A phenylalanine, the lone aromatic residue in a site rich in leucines, methionines and basic side chains, sits on a short helical stretch of the target, a MarR-family DNA-binding transcriptional regulator from Nonomuraea.

Target sequence: MKVNDEREDLIRRINETQRNLGRVFAQHPSPLFTSNLTMRQLKVVMLLSVRGGSASGQEIAAGLGVGPGTVTGIVDRLLAQGLVSRHEDPHDRRVRRVELTPAGAAFLEEVNSVGSQQMRRIMDHLDTETLRALDEVTRAIWTVAEKLGDS

The starting design, an 86-residue minibinder: SDEEFFEEAEELADEIIEIIESGGDAEEIYRRASEPILEFFNRLMEFMKETLLSEDPDEGELTPAQERANDAMDRMWDAFRDYLRR

Modelled complex:
Amino acid sequence: MKVNDEREDLIRRINETQRNLGRVFAQHPSPLFTSNLTMRQLKVVMLLSVRGGSASGQEIAAGLGVGPGTVTGIVDRLLAQGLVSRHEDPHDRRVRRVELTPAGAAFLEEVNSVGSQQMRRIMDHLDTETLRALDEVTRAIWTVAEKLGDS
Amino acid sequence: SDEEFFEEAEELADEIIEIIESGGDAEEIYRRASEPILEFFNRLMEFMKETLLSEDPDEGELTPAQERANDAMDRMWDAFRDYLRR
Repeated sequence: MKVNDEREDLIRRINETQRNLGRVFAQHPSPLFTSNLTMRQLKVVMLLSVRGGSASGQEIAAGLGVGPGTVTGIVDRLLAQGLVSRHEDPHDRRVRRVELTPAGAAFLEEVNSVGSQQMRRIMDHLDTETLRALDEVTRAIWTVAEKLGDS
Repeated sequence: SDEEFFEEAEELADEIIEIIESGGDAEEIYRRASEPILEFFNRLMEFMKETLLSEDPDEGELTPAQERANDAMDRMWDAFRDYLRR
């Protein structure tokens, strides 16, 4: 009998494999660390994301607690980096709006999802049978996790 | 509470600064600091979402707790950028 022994051995091996994967994933740098963005530039990108992807210069100034001239400088640098674009407000052509580009939105998504990009690359190298098994296991884990979180 | 959230964010920023200043080699510090930094930004993003969606655009003053979190974020980021340039 060795069902309890086998289960403990499997759990130990799975935990070891997960730790090894974690070390592999940690070796890949987040774009946050390579971006060269200042904190004010990062805050503008984050503010735009929170506001649904666009904001006026006045809204940016208010959200950061800075003057309009400071906002212009920050936005110009983000424009040069391709993380935002600028356009006229369709309802008031005197108002200029700043909008996240797809690259700006992707930057924030990548910062929050470094591990999922690594896993996707790994999954691209797995055969379909292994992917099917992974899907089944992942669904089982999710089901148990939901039950435990309902407490 | 909101104050408890910002206090935790400030403590996390201080922890990150201690990792950066610990004197290890660049690869070790990068590995130790990366996850806490991502957690800090995630927490701050969540709070900015709650705050900016509910506030008058003309209201520019931060609460004392928000101010401390902004200052801690700036200090942490400055330390981190200075380290990366080495």

All structures and binding effects described here are computed, and none is measured. Each trial makes one change to the working design, the best binder so far. At first this is the starting design, which cannot be placed on the target with confidence.

## Trial 1: N70R

The predicted effect of N70R on affinity is detrimental. Neither asparagine nor arginine at this position in binder helix 3 gives a reliable pose, so contacts cannot explain the loss.

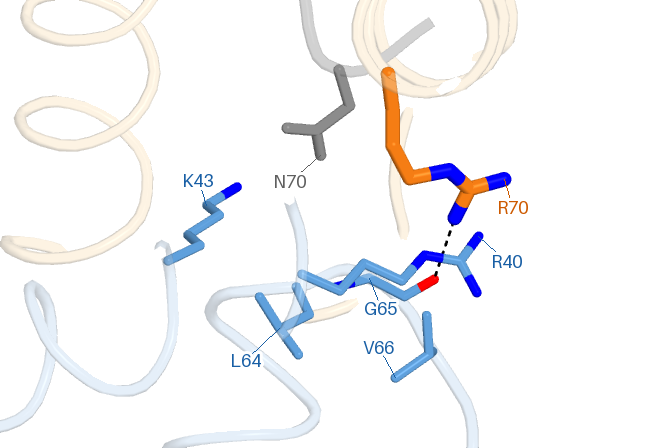
N70R near target Arg40, Lys43 and Leu64, with the old side chain gray, the new one orange and target residues blue. These views use one predicted model apiece and draw its polar contacts as dashes; only those that persist from model to model count as bonds in the text.

## Trial 2: F80Y

The F80Y variant looks, in prediction, neither better nor worse than the working design. Adding a hydroxyl to this helix 3 ring leaves the pose uncertain, and the binder keeps Phe80.

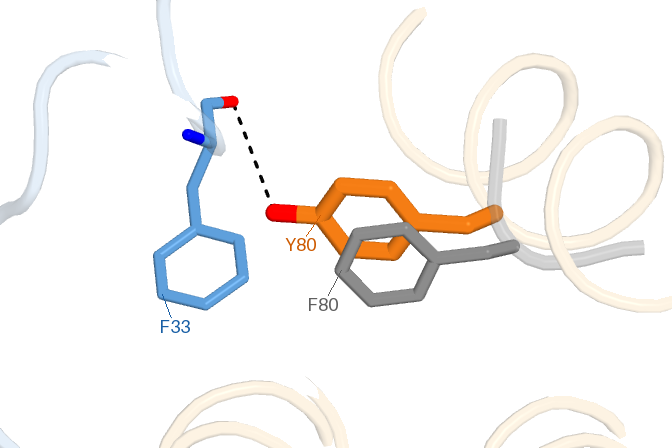
F80Y beside target Phe33.

## Trial 3: N70Q

For N70Q, the model expects binding to fall. Glutamine carries the same amide as asparagine, one carbon farther out, but neither pose is dependable enough to show why that matters.

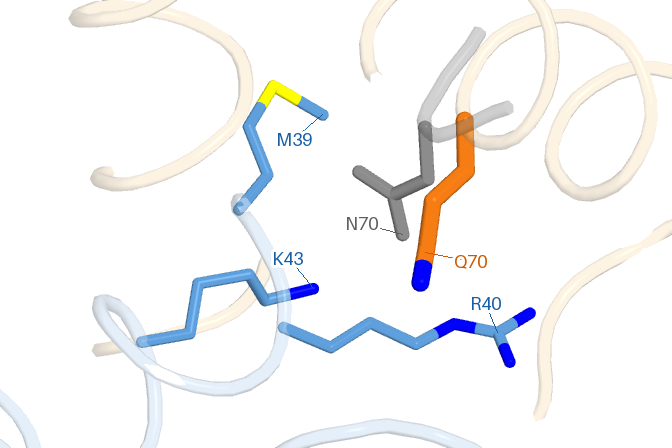
N70Q, with the designs superimposed, near target Met39, Arg40 and Lys43.

## Trial 4: N70L

With N70L, predicted affinity is diminished, and the pose remains unresolved. Charged, longer polar and hydrophobic replacements all fare worse, suggesting that the short amide of binder Asn70 suits its place.

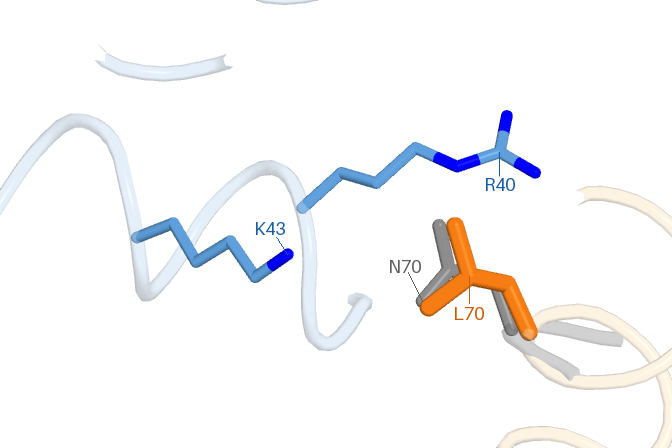
N70L, with the designs superimposed, near target Arg40 and Lys43.

## Trial 5: F80Q

The computed effect of F80Q on affinity is detrimental. There are no trustworthy contacts to compare, but the tolerance of tyrosine hints that binder position 80 needs an aromatic ring.

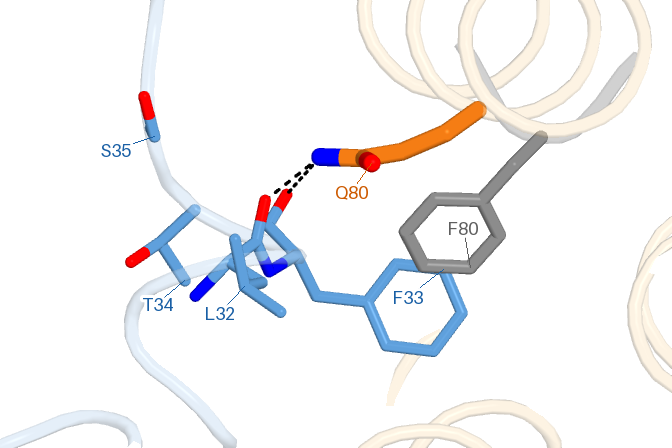
F80Q with target Leu32, Phe33, Thr34 and Ser35.

## Trial 6: R31L

The R31L variant looks like a better binder in the model. A confident pose emerges, with Leu31 of binder helix 2 grazing target Gly22 and Ala26. These small, uncharged residues may accommodate leucine more readily than a long cation, particularly with target Arg19 and Arg23 nearby. R31L is carried forward.

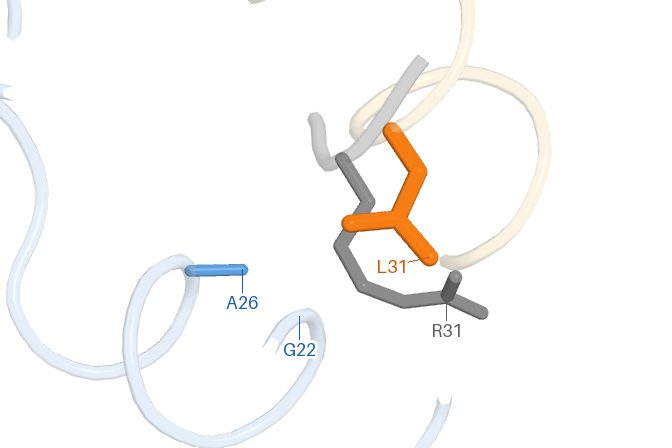
R31L beside target Gly22 and Ala26.

## Trial 7: F41Y

For F41Y, binding is expected to rise. In binder helix 2, Phe41 rests against target Leu32, Met39, Leu42 and Met46. Tyrosine keeps the Leu32 and Met46 contacts, reaches target Val111 and hydrogen-bonds to target Asn112, while binder Trp77 loses contact with target Phe33. The likely benefit is a hydroxyl that finds a polar partner while the ring stays in hydrophobic surroundings. F41Y joins the working design.

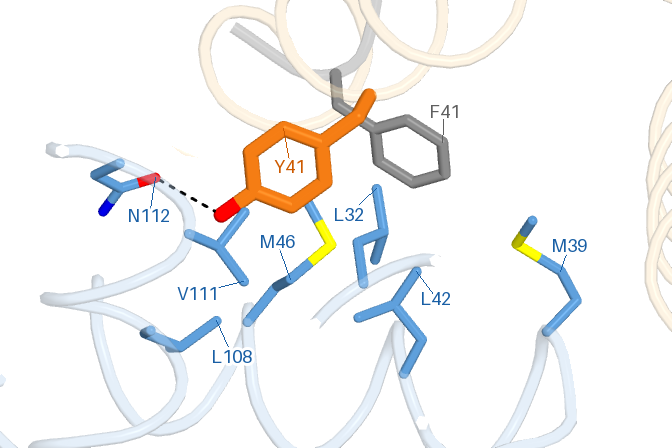
F41Y among target Leu32, Met39, Leu42, Met46, Val111 and Asn112.

## Trial 8: P36L

With P36L, predicted affinity is greatly improved. Neither residue makes a lasting contact with the target. Proline lacks a backbone amide hydrogen and disturbs helices, so leucine probably steadies binder helix 2. Elsewhere, binder Glu27 gains a salt bridge to target Arg23, and binder Arg81 loses its packing against target Leu37 and Thr38. The working design becomes R31L/P36L/F41Y.

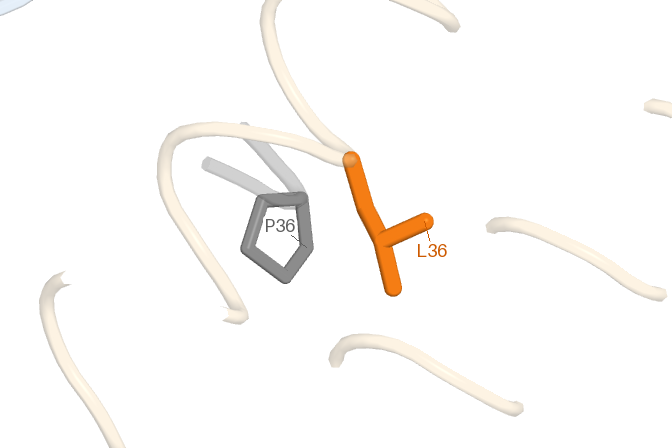
P36L, with no target residue close enough to be drawn.

## Trial 9: P57E

No effect on affinity is expected from P57E. This proline lies in a binder loop, where there is no helix to repair, and neither it nor glutamate engages the target steadily. Pro57 stays.

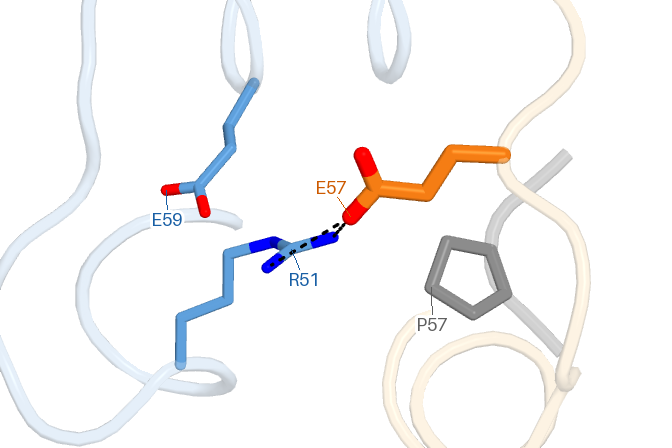
P57E with target Arg51 and Glu59.

## Trial 10: S34N

The S34N variant is modelled as a far worse binder than the working design. Ser34 of binder helix 2 lies against target Phe33, and with asparagine the pose becomes uncertain. The larger amide may leave too little room for the target's ring.

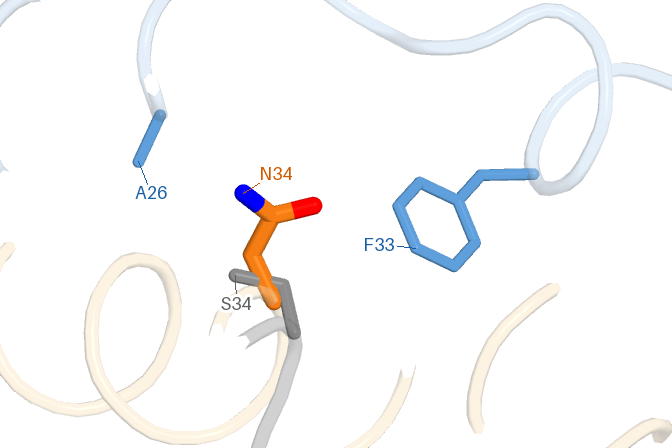
S34N beside target Ala26 and Phe33.

## Trial 11: Y30M

For Y30M, the model expects binding to fall sharply. Tyr30 of binder helix 2 covers target Ala26, whereas the methionine variant cannot be placed reliably. A broad, rigid ring plausibly covers so small a residue better than a flexible chain does.

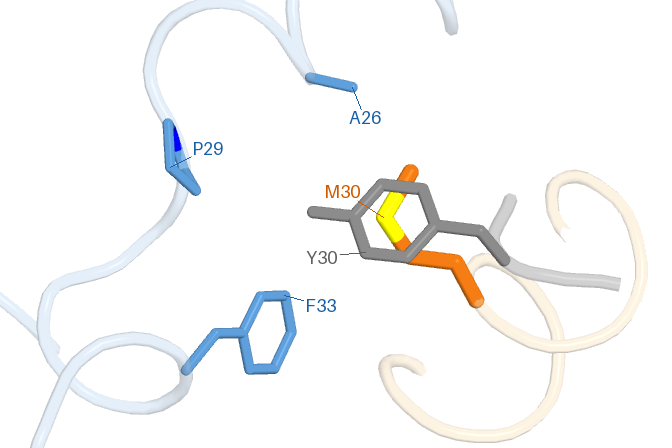
Y30M, with the designs superimposed, near target Ala26, Pro29 and Phe33.

## Trial 12: R85F

With R85F, computed affinity is greatly diminished. Arg85, at the end of binder helix 3, only brushes target Asn36, yet phenylalanine leaves the pose in doubt. So light a contact does not explain the loss, although an aromatic ring may be ill suited to this polar edge.

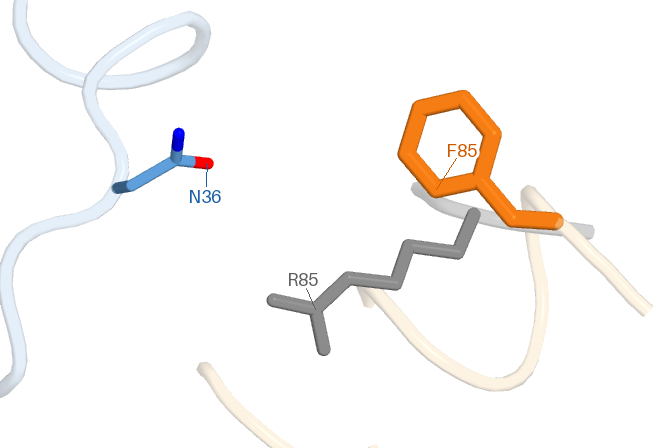
R85F, with the designs superimposed, near target Asn36.

## Trial 13: R81K

R81K has no appreciable predicted effect on affinity. Arg81 of binder helix 3 skims target Asn36, Leu37 and Thr38, while lysine hydrogen-bonds to the backbone of target Leu32, Phe33 and Ser35. These bonds may merely repay the cost of displacing water. The binder keeps Arg81.

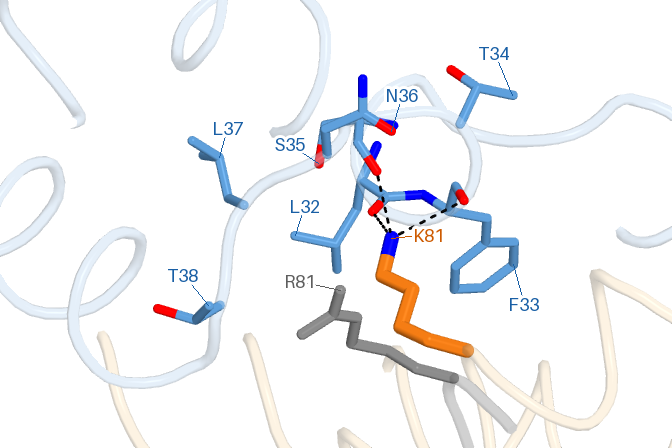
R81K along target residues Leu32 to Thr38.

## Trial 14: F80R

The F80R variant looks, in prediction, like a much worse binder. Binder Phe80 lies against target Phe33; arginine keeps that contact and adds hydrogen bonds to the backbone of target Phe33 and Ser35.

Contacts also shift along helix 2. Binder Tyr30 and Ala33 now meet target Phe33, and binder Ile37 meets target Leu32. However, binder Glu27 loses its salt bridge, and binder Leu38 and Tyr41 lose packing against target Phe33 and Asn112, respectively. As with glutamine, a polar group seems a poor substitute for the ring.

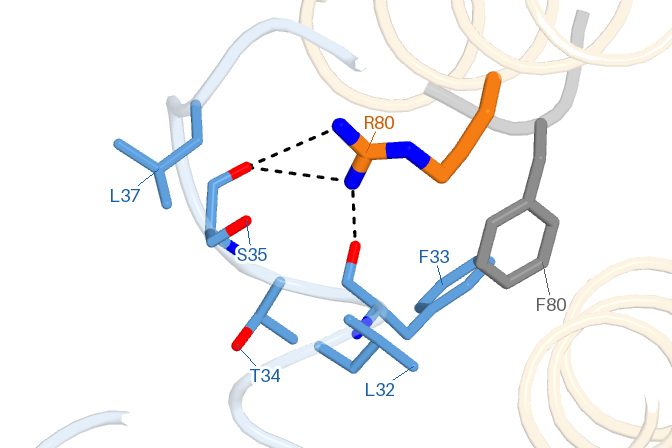
F80R with target Leu32, Phe33, Ser35 and Leu37.

## Trial 15: Y41F

For the reversal Y41F, binding is expected to fall. Without its hydroxyl, the ring keeps target Leu32, Leu42 and Met46 and picks up Met39, but gives up Leu108, Val111 and the hydrogen bond to Asn112. Binder Met73 and Trp77 gain contacts with target Lys43 and Phe33, respectively, while binder Phe40 leaves target Met39. The hydroxyl thus appears useful with either proline or leucine at binder position 36, and Tyr41 stays.

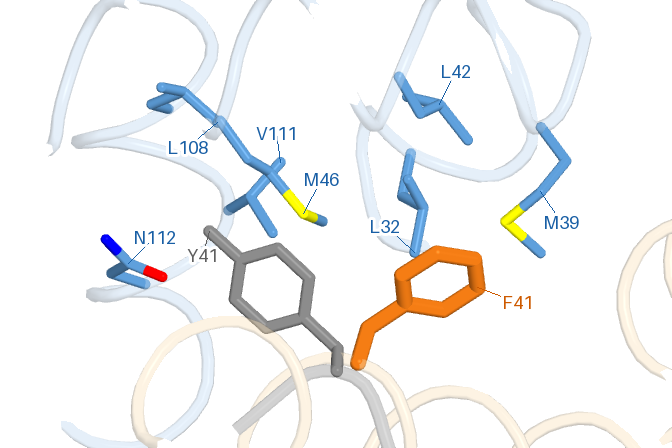
Y41F among target Leu32, Met39, Met46, Leu108, Val111 and Asn112.

## Trial 16: E28D

With E28D, predicted affinity is retained. Glu28 of binder helix 2 forms a salt bridge with target Arg19 that the shorter aspartate does not sustain, while binder Leu52 gains contact with target Leu47. Either the bridge contributes little or the new packing offsets it. The change is not adopted.

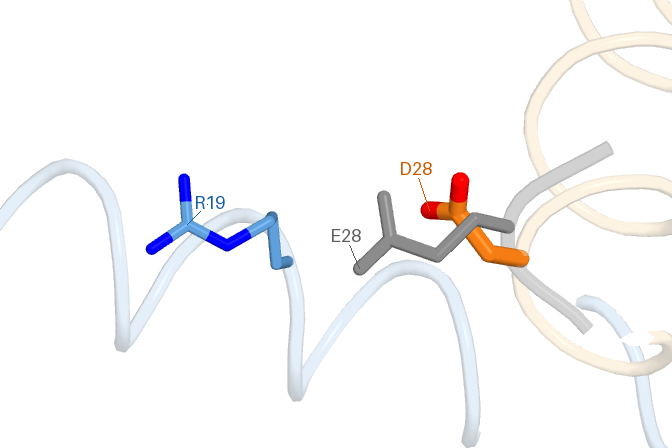
E28D beside target Arg19.

## Trial 17: W77Y

The modelled effect of W77Y on affinity is strongly detrimental. Trp77 of binder helix 3 nestles among target Leu32, Thr38, Met39 and Leu42 and hydrogen-bonds to the backbone of target Leu37. Tyrosine bonds to target Ser35 and the Leu32 and Leu37 backbones, but its packing shifts to target Leu37, Thr38 and Met39.

Binder Asp74 gains a salt bridge to target Lys43, and binder Arg85 a hydrogen bond to target Asn36. Meanwhile, binder Glu27 loses its bridge and binder Tyr41 its packing against target Asn112. The added polar contacts apparently cannot replace the larger indole's hydrophobic reach.

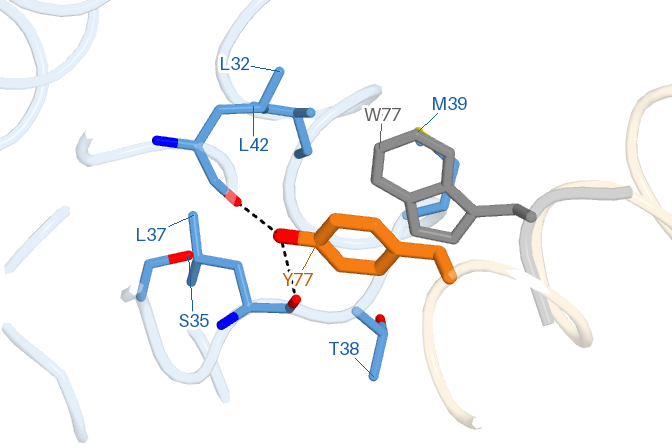
W77Y among target Leu32, Ser35, Leu37, Thr38, Met39 and Leu42.

## Trial 18: I37K

The I37K variant is predicted to be a far worse binder. Ile37 of binder helix 2 presses against target Phe33, and lysine yields no dependable pose. The probable cost is burying a charge in a hydrophobic contact.

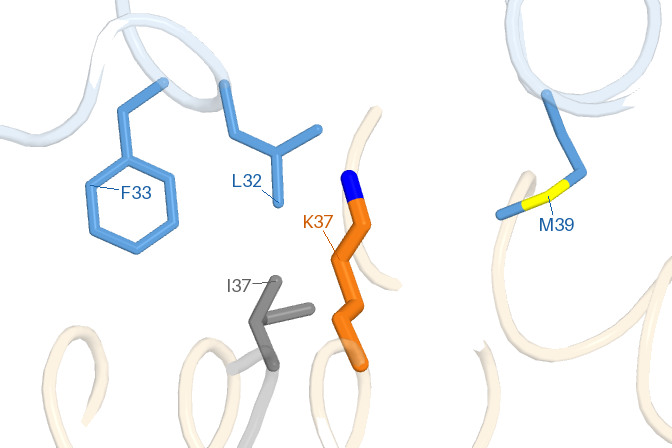
I37K, with the designs superimposed, near target Leu32, Phe33 and Met39.

## Trial 19: L44A

For L44A, the model expects binding to fall steeply. Leu44 of binder helix 2 fits against target Lys43 and Met46, whereas alanine scarcely reaches Met46. Binder Arg85 gains a hydrogen bond to target Asn36, and binder Glu27 loses its salt bridge. Shortening the side chain likely leaves a gap in the interface.

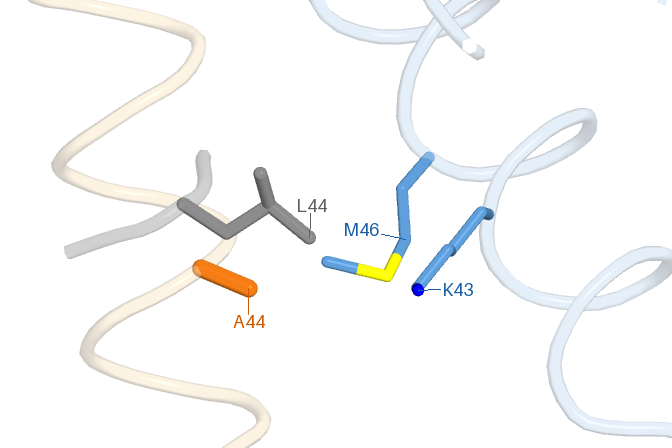
L44A beside target Lys43 and Met46.

## What the target asks of a binder

The best design overall is R31L/P36L/F41Y, which has a confidently modelled interface and is predicted to bind far better than the starting design.

Final sequence: SDEEFFEEAEELADEIIEIIESGGDAEEIYLRASELILEFYNRLMEFMKETLLSEDPDEGELTPAQERANDAMDRMWDAFRDYLRR

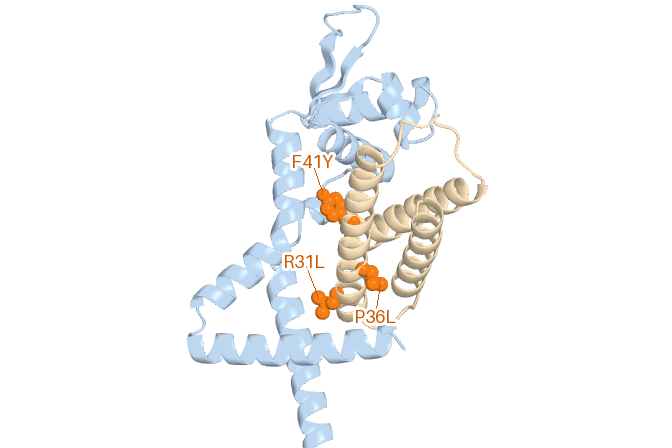
The final complex, with the target pale blue, the binder pale orange and the side chains changed by R31L/P36L/F41Y as orange spheres.

The predictions favor a close, largely hydrophobic fit around target Phe33, supplied by binder Ser34, Ile37, Leu38, Phe80 and Leu84. Position 34 appears to need a small side chain, 37 a nonpolar one and 80 an aromatic one. Nearby, binder Tyr41 and Trp77 each combine ring packing with a hydrogen bond, to target Asn112 and the target Leu37 backbone, respectively.

Around this core, the favored binder has a bulky aliphatic Leu44 against target Lys43 and Met46, a Tyr30 ring over target Ala26, and leucine rather than arginine at 31. It also keeps Arg85 and Asn70, the latter hydrogen-bonding to target Lys43 in the final model. Away from the target, leucine is strongly preferred to proline at binder position 36, probably because it supports helix 2.

The predictions argue against crowding target Phe33, replacing its hydrophobic partners with charged residues, shrinking the large packing side chains, or trading their fit for extra hydrogen bonds.